Q: The target is a DUF732 domain-containing protein from an unclassified Streptomyces, possibly a single domain of it.

Target sequence: MDKIREAAGLPPSPKPGARADYLAALNAIDVRIIKPNKEDQAVSRGLNQCGSIKRHPDDEAKLAELALDRFTVSTRLPEIATPDTGRRINTAVHEHLCPDF

Starting nanobody, numbered sequentially like the target: QVQLVESGGGLVQAGGSLRLSCAASGSIDSIDAMGWYRQAPGKERELVAAISSDGGNTYYADSVKGRFTISRDNAKNTVYLQMNSLKPEDTAVYYCAAHDFFREAEYWGQGTQVTVSS

Predicted starting complex, target first:
């Protein structure tokens, strides 16, 4: 039986240690990327970004743009809304939430 | 903690259309996927369609591809199943489901009956 998450193309749920490492990696980029008290939202956004990484594995520029939009960096934090920030978000997502994608 | 409310079921002639809705409320920040299952009398519950919480990924069972469309609205709290070209074999109770990655739990609605008459 297909699980609803797996059918939607999402990675397996991360282990608790991976969650903490992922959130720390986001904070290392800029502490404002995670909204106050919205750590679960940040993880959900990361899991959905994993789906984009799987669909566009060779399109770094598109993935960076998608990350800036998904994490609302483009609107909330325009001063850091650069391709480098998007790539760093994608690295944090891929390394900690979906390393096998 | 999460409540799912389905609506839009009913009786329809073969070839007709219905649109199911599933409104989610409560602690929904950790919901990462939603979808629709169906169960006909005497059969196992089957996944019909699924969508990631941001709407970027979708899935359809082979039996409904090209006829059913899953979507979500901009409010991110409601998922729809547009069912076109309905057949008698689509007759079932349709259940909305949501997965919570943090609580590692699935939430279910009470179900809505869809009956397709020949």
């Amino acid at each position: 039986m297909d699980k609803i998450r797996e059918a939607a193309g999402l990675p397996p749920s991360p282990k608790p240690g991976a969650r903490a490492d992922y959130l720390a990696a986001l904070n290392a980029i800029d502490v404002r990327i995670i909204k106050p008290n919205k750590e679960d939202q940040a993880v959900s956004r990361g899991l959905n970004q994993c789906g984009s990484i799987k669909r566009h594995p060779d399109d770094e520029a598109k993935l960076a743009e998608l990350a800036l939009d998904r994490f609302t960096v483009s609107t909330r934090l325009p001063e850091i809304a650069t391709p480098d920030t998007g790539r760093r978000i994608n690295t944090a997502v891929h390394e900690h939430l979906c390393p096998d994608f | 903690q999460v409540q799912l409310v389905e609506s839009g079921g009913g009786l329809v002639q073969a070839g007709g259309s219905l649109r199911l809705s599933c409104a989610a409320s409560g602690s929904i920040d950790s919901i990462d996927a939603m979808g629709w299952y169906r169960q006909a009398p005497g059969k196992e519950r089957e996944l019909v369609a699924a969508i990631s919480s941001d709407g970027g990924n979708t899935y359809y069972a082979d039996s409904v591809k090209g006829r059913f469309t899953i979507s979500r609205d901009n409010a991110k709290n409601t998922v729809y199943l547009q069912m076109n070209s309905l057949k008698p074999e689509d007759t079932a109770v349709y259940y909305c489901a949501a997965h919570d990655f943090f609580r590692e739990a699935e939430y279910w609605g009470q179900g809505t009956q869809v009956t397709v008459s020949s």

A: All structures and binding outcomes here are computed, not measured.

Q: The first nanobody variant is p.Ser30Arg + p.Asn57Val + p.His99Glu. Ser30 in CDR1 touches target Asp40, Asn57 in CDR2 hydrogen-bonds to target Ala8 and Arg55, and His99 in CDR3 lies against target Arg5. What happens?

A: Predicted affinity rises, making this the running best. Arg30 stays on Asp40, a complementary charge, and Val57 trades hydrogen bonds for packing. Glu99 bonds to the backbone of target Lys3, Ile4 and Arg5, though it nears the like-charged Asp2. No single change can take the credit.

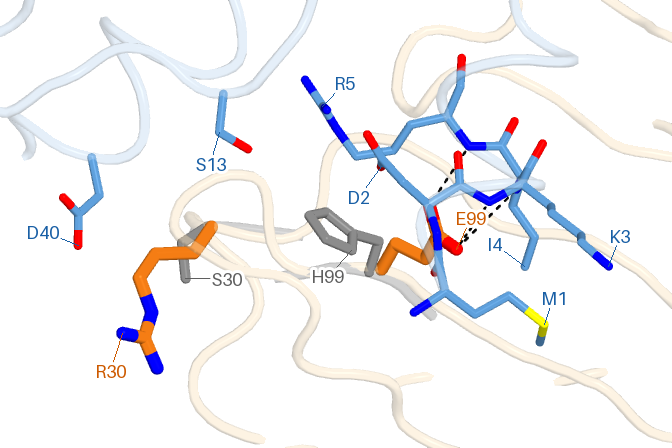
The p.His99Glu and p.Ser30Arg changes near target Asp2, Arg5 and Asp40, with old side chains gray, new ones orange and target residues blue. Dashes in these pictures mark polar contacts in a single prediction; a bond that most other predictions lack is treated as absent in the text.

Q: What about p.Ala50Met, where the CDR2 alanine grazes target Ile4 and Ala7?

A: It is predicted to be severely damaging. No reliable complex emerges, perhaps because methionine needs more room than the site offers.

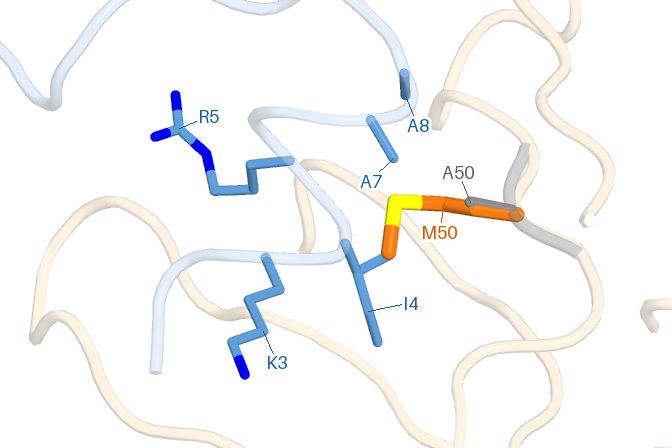
The p.Ala50Met variant laid onto the earlier pose, near target Ile4 and Ala7.

Q: And p.Ala50Trp, replacing that same lightly touching alanine?

A: Predicted affinity falls sharply, again without a dependable pose. Both replacements are bulky, which suggests a tight space.

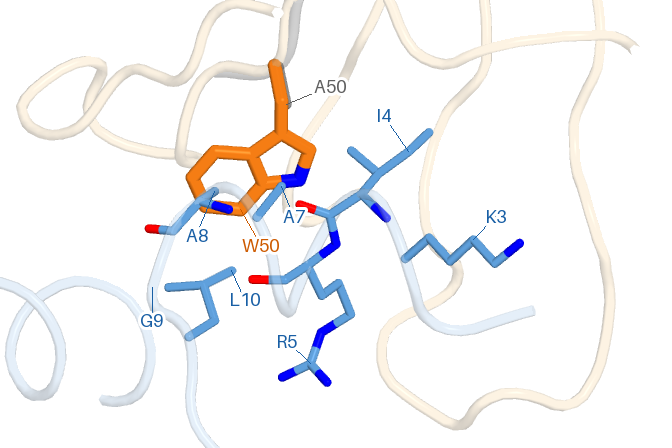
The p.Ala50Trp variant laid onto the earlier pose, near target Ile4, Ala7 and Leu10.

Q: In p.Ser52Thr + p.Arg103Tyr, the CDR2 serine hydrogen-bonds to target Asn48 and the CDR3 arginine brushes target Ser13. How does the pair fare?

A: It outperforms in silico and becomes the running best. Thr52 gives up the bond and packs against target Leu10, while Tyr103 meets target Asp2, Arg5 and Ser13, hydrogen-bonding to Arg5. Either the added nonpolar contact or the removal of positive charge near Arg5 could help.

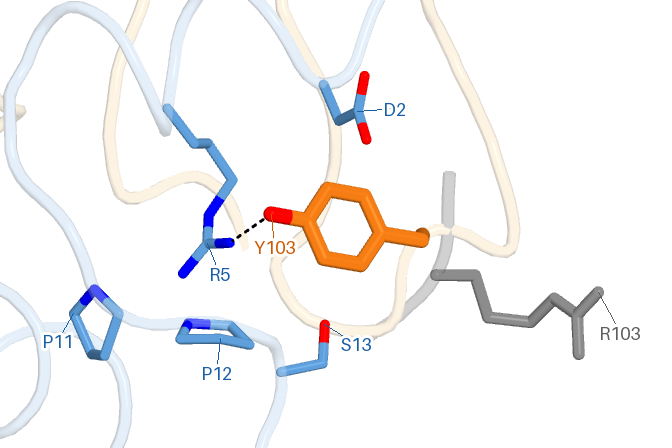
The p.Arg103Tyr change beside target Asp2, Arg5 and Ser13.

Q: Gly55 in CDR2 has no lasting target contact. What does p.Gly55Ser do?

A: The change is computed to be unfavorable. Serine finds no steady partner either, and nanobody Asp29 loses contact with target Asp40, Gln41 and Ser44. The loop may need glycine's backbone freedom.

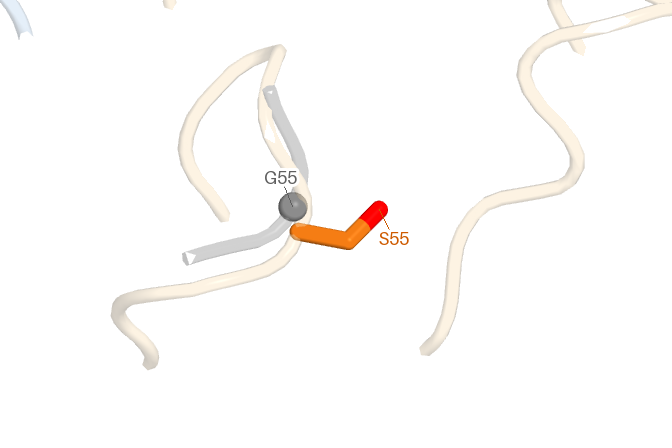
The p.Gly55Ser change, with no target residue close enough to draw.

Q: How about p.Ile31Val, at a CDR1 residue that only skims target Ser44?

A: It is predicted to be neutral and is not kept. Valine skims Ser44 too, so the missing methyl group probably matters little.

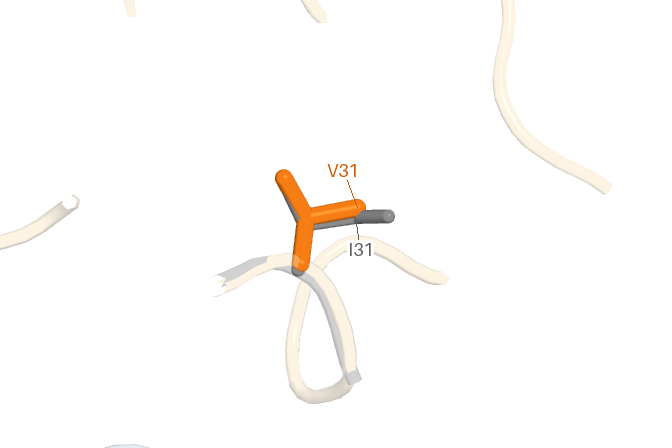
The p.Ile31Val change, with no target residue near enough to show.

Q: Take p.Tyr59Ile + p.Glu99His + p.Glu106Ile. Tyr59 in CDR2 rests on target Ala7, Glu99 now bonds to target Asp2's backbone, and Glu106 in CDR3 touches target Met1.

A: Together they underperform in silico. Ile59 and Ile106 keep the same partners and His99 packs against target Arg5, while nanobody Asp32 loses its salt bridge to that arginine. The responsible change cannot be singled out.

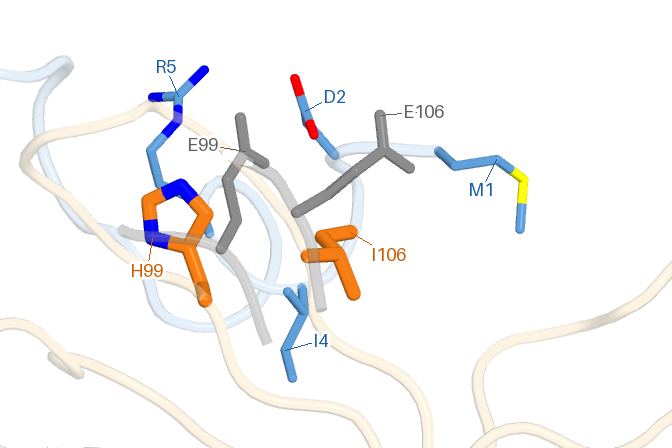
The p.Glu99His and p.Glu106Ile changes near target Met1, Asp2 and Arg5.

Q: What of p.Arg30Gln + p.Met34Pro + p.Val57Ser? Arg30 forms a salt bridge with target Asp40, Met34 in CDR1 grazes target Ile4, and Val57 lies against target Ala8 and Arg55.

A: The combination is predicted to be strongly deleterious, and the pose becomes uncertain. Proline could distort the strand leaving CDR1, but lost charge or packing may also contribute.

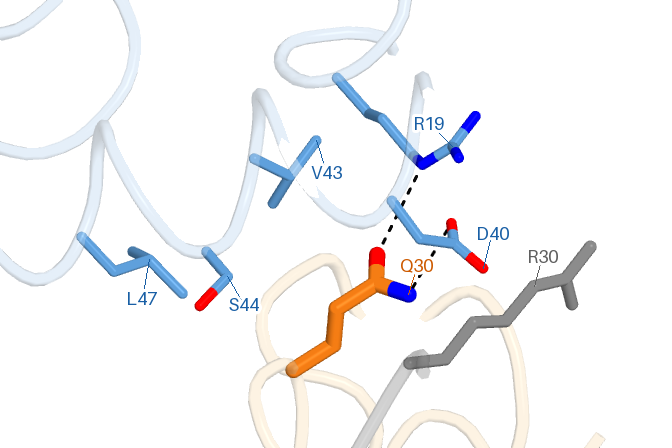
The p.Arg30Gln change near target Asp40, Val43 and Ser44.

Q: And p.Arg30Tyr + p.Val57Ala + p.Ala98Gly? Arg30 and Val57 start with those same contacts, and Ala98 in CDR3 just reaches target Ile4.

A: The set is predicted to be tolerated, without displacing the running best. Tyr30 hydrogen-bonds to Asp40, while Ala57 and Gly98 touch the target only lightly. The Arg30 salt bridge thus seems replaceable, at least in this combination.

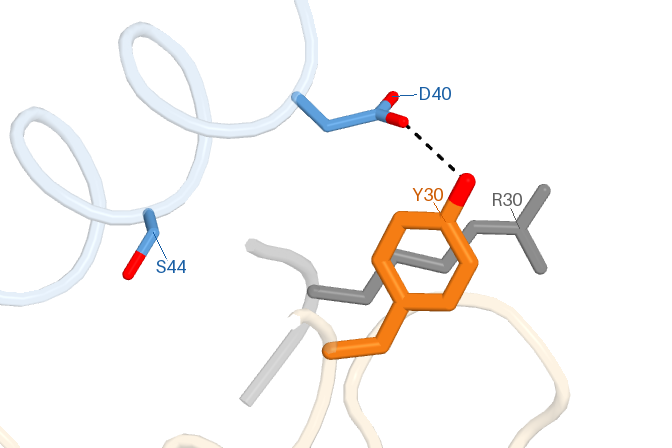
The p.Arg30Tyr change beside target Asp40 and Ser44.

Q: Ser53 in CDR2 has both side-chain and backbone hydrogen bonds with target Asn48. What comes of p.Ser53Arg?

A: Predicted affinity falls. Only the backbone bond survives, suggesting that the small hydroxyl suits Asn48 better than a long, charged chain.

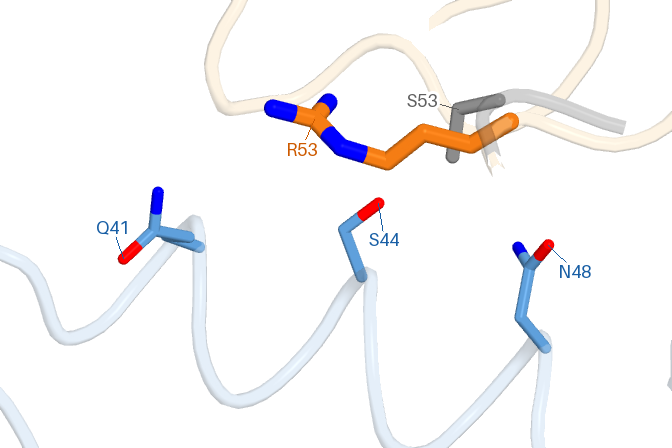
The p.Ser53Arg change near target Gln41, Ser44 and Asn48.

Q: Its neighbor Asp54 forms a salt bridge with target Arg70, and both packs against and makes a backbone bond to target Asn48. How does p.Asp54Tyr do?

A: It is predicted to be highly advantageous and becomes the running best. Tyr54 spreads across target Gln41, Ser44, Arg45, Asn48 and Arg70, with backbone hydrogen bonds to the last two. Broad aromatic packing, which even polar side chains can support, apparently outweighs the lost salt bridge.

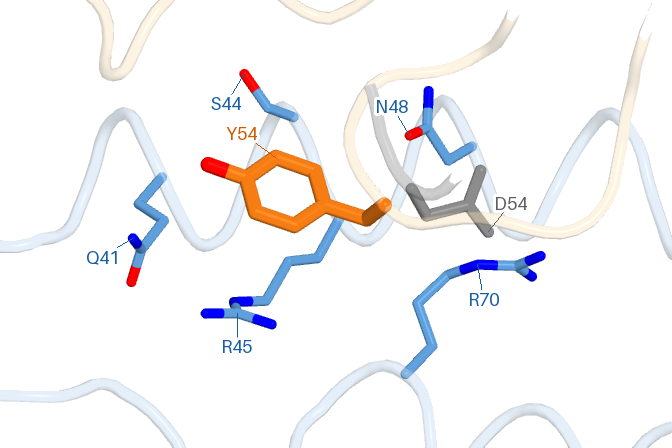
The p.Asp54Tyr change among target Gln41, Ser44, Arg45, Asn48 and Arg70.

Q: Gly55 now makes a backbone hydrogen bond with target Arg70. What does p.Gly55Ser do in this setting?

A: It is computed to be very unfavorable, leaving no trustworthy pose. As before, serine may resist a loop shape that glycine allows, one that now also engages Arg70.

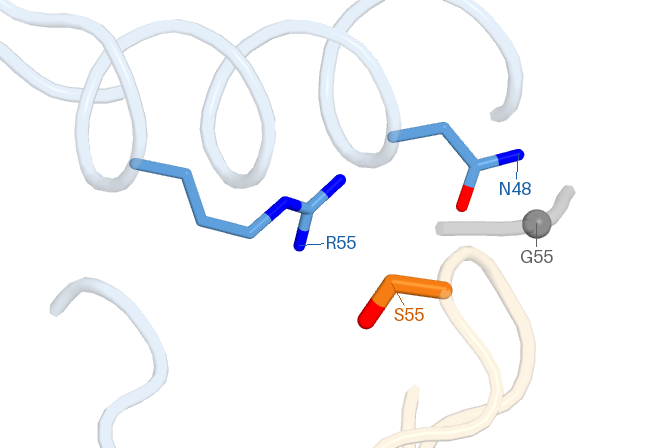
The p.Gly55Ser change near target Asn48 and Arg55.

Q: What about p.Tyr54Asn, replacing the ring that spans target Gln41, Ser44, Arg45, Asn48 and Arg70?

A: Predicted affinity falls steeply, and no convincing complex forms. Asparagine has neither tyrosine's broad surface nor aspartate's charge, which may explain it.

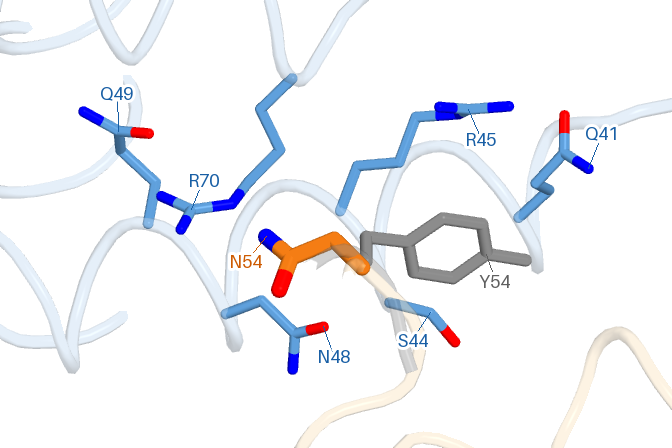
The p.Tyr54Asn variant laid onto the earlier pose, near target Arg45, Asn48 and Arg70.

Q: Glu99 currently touches target Lys3, Ile4 and Arg5, bonding to the backbone of the latter two. How does p.Glu99His fare alone?

A: Restoring histidine is predicted to be beneficial, giving a new running best. His99 packs against Ile4 and Arg5. Nanobody Asp32 loses its Arg5 salt bridge but reaches target Leu10, Phe101 gains target Asp40, and Glu104 bonds to target Ser13's backbone. The gain may lie in this rearrangement, and it cautions against crediting or blaming position 99 in the earlier combinations.

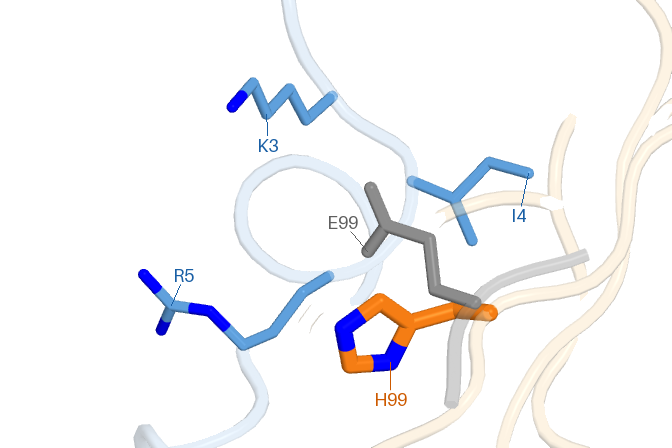
The p.Glu99His change beside target Lys3, Ile4 and Arg5.

Q: Gly35, at the end of CDR1, has only slight contact with target Ile4. What follows from p.Gly35Gln?

A: The variant underperforms badly in silico, with no credible pose. Glutamine probably crowds the space that Ile4 occupies.

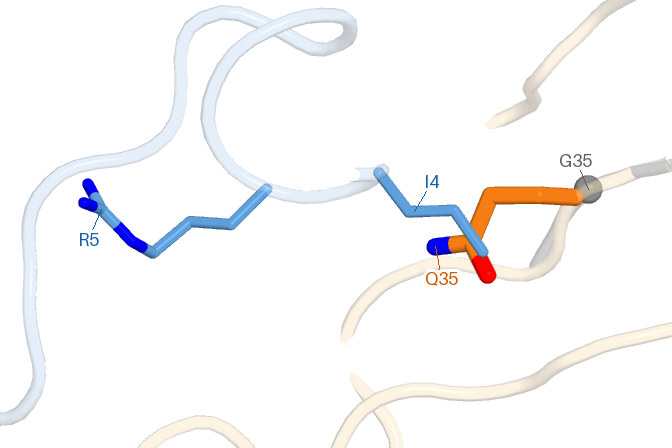
The p.Gly35Gln variant laid onto the earlier pose, near target Ile4 and Arg5.

Q: And p.Gly55Arg + p.Tyr59Trp, where the glycine bonds to target Arg70 and the tyrosine rests on target Ala7?

A: The pair is predicted to be heavily damaging, and the binding mode is unresolved. Losing glycine fits the serine results, though tryptophan's bulk could also contribute.

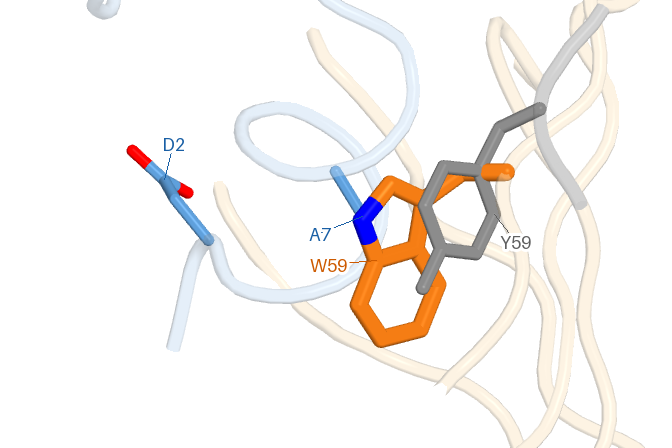
The p.Tyr59Trp change near target Asp2 and Ala7.

Q: Which design is best overall?

A: The one carrying p.Ser30Arg + p.Ser52Thr + p.Asp54Tyr + p.Asn57Val + p.Arg103Tyr, with His99 restored. It far outperforms the start in silico, with a confidently predicted interface.

Final sequence: QVQLVESGGGLVQAGGSLRLSCAASGSIDRIDAMGWYRQAPGKERELVAAITSYGGVTYYADSVKGRFTISRDNAKNTVYLQMNSLKPEDTAVYYCAAHDFFYEAEYWGQGTQVTVSS

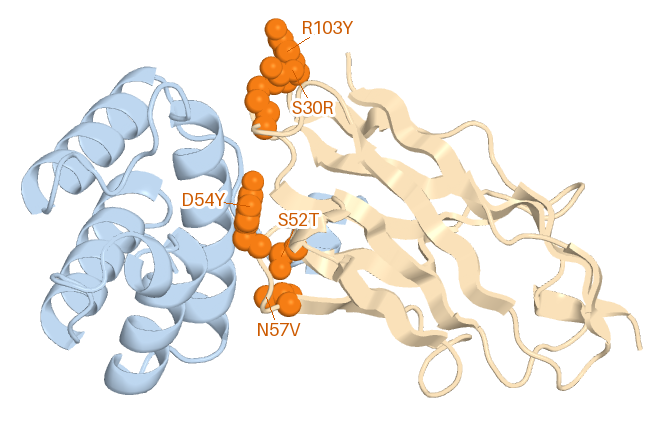
The whole final complex, with the target pale blue, the nanobody pale orange and side chains that differ from the start as orange spheres.

Q: What does this target want from a binder?

A: The predictions favor a CDR2 with tyrosine at 54, covering target Gln41, Ser44, Arg45, Asn48 and Arg70, flanked by a small hydroxyl at 53 and glycine at 55. Thr52 and Val57 add compact packing, though neither is tested alone.

They also favor histidine over glutamate at 99 in the final setting, against target Ile4 and Arg5. Nanobody Tyr37, Leu47 and Glu106 further surround Ile4, Phe101 covers target Asp40, Val43, Ser44 and Leu47, and Asp29 pairs with target Lys38, but none of these has an isolated test. Positions 30 and 31 appear more forgiving.

The predictions argue against bulk at nanobody positions 35 and 50, arginine at 53, asparagine at 54 and replacing Gly55.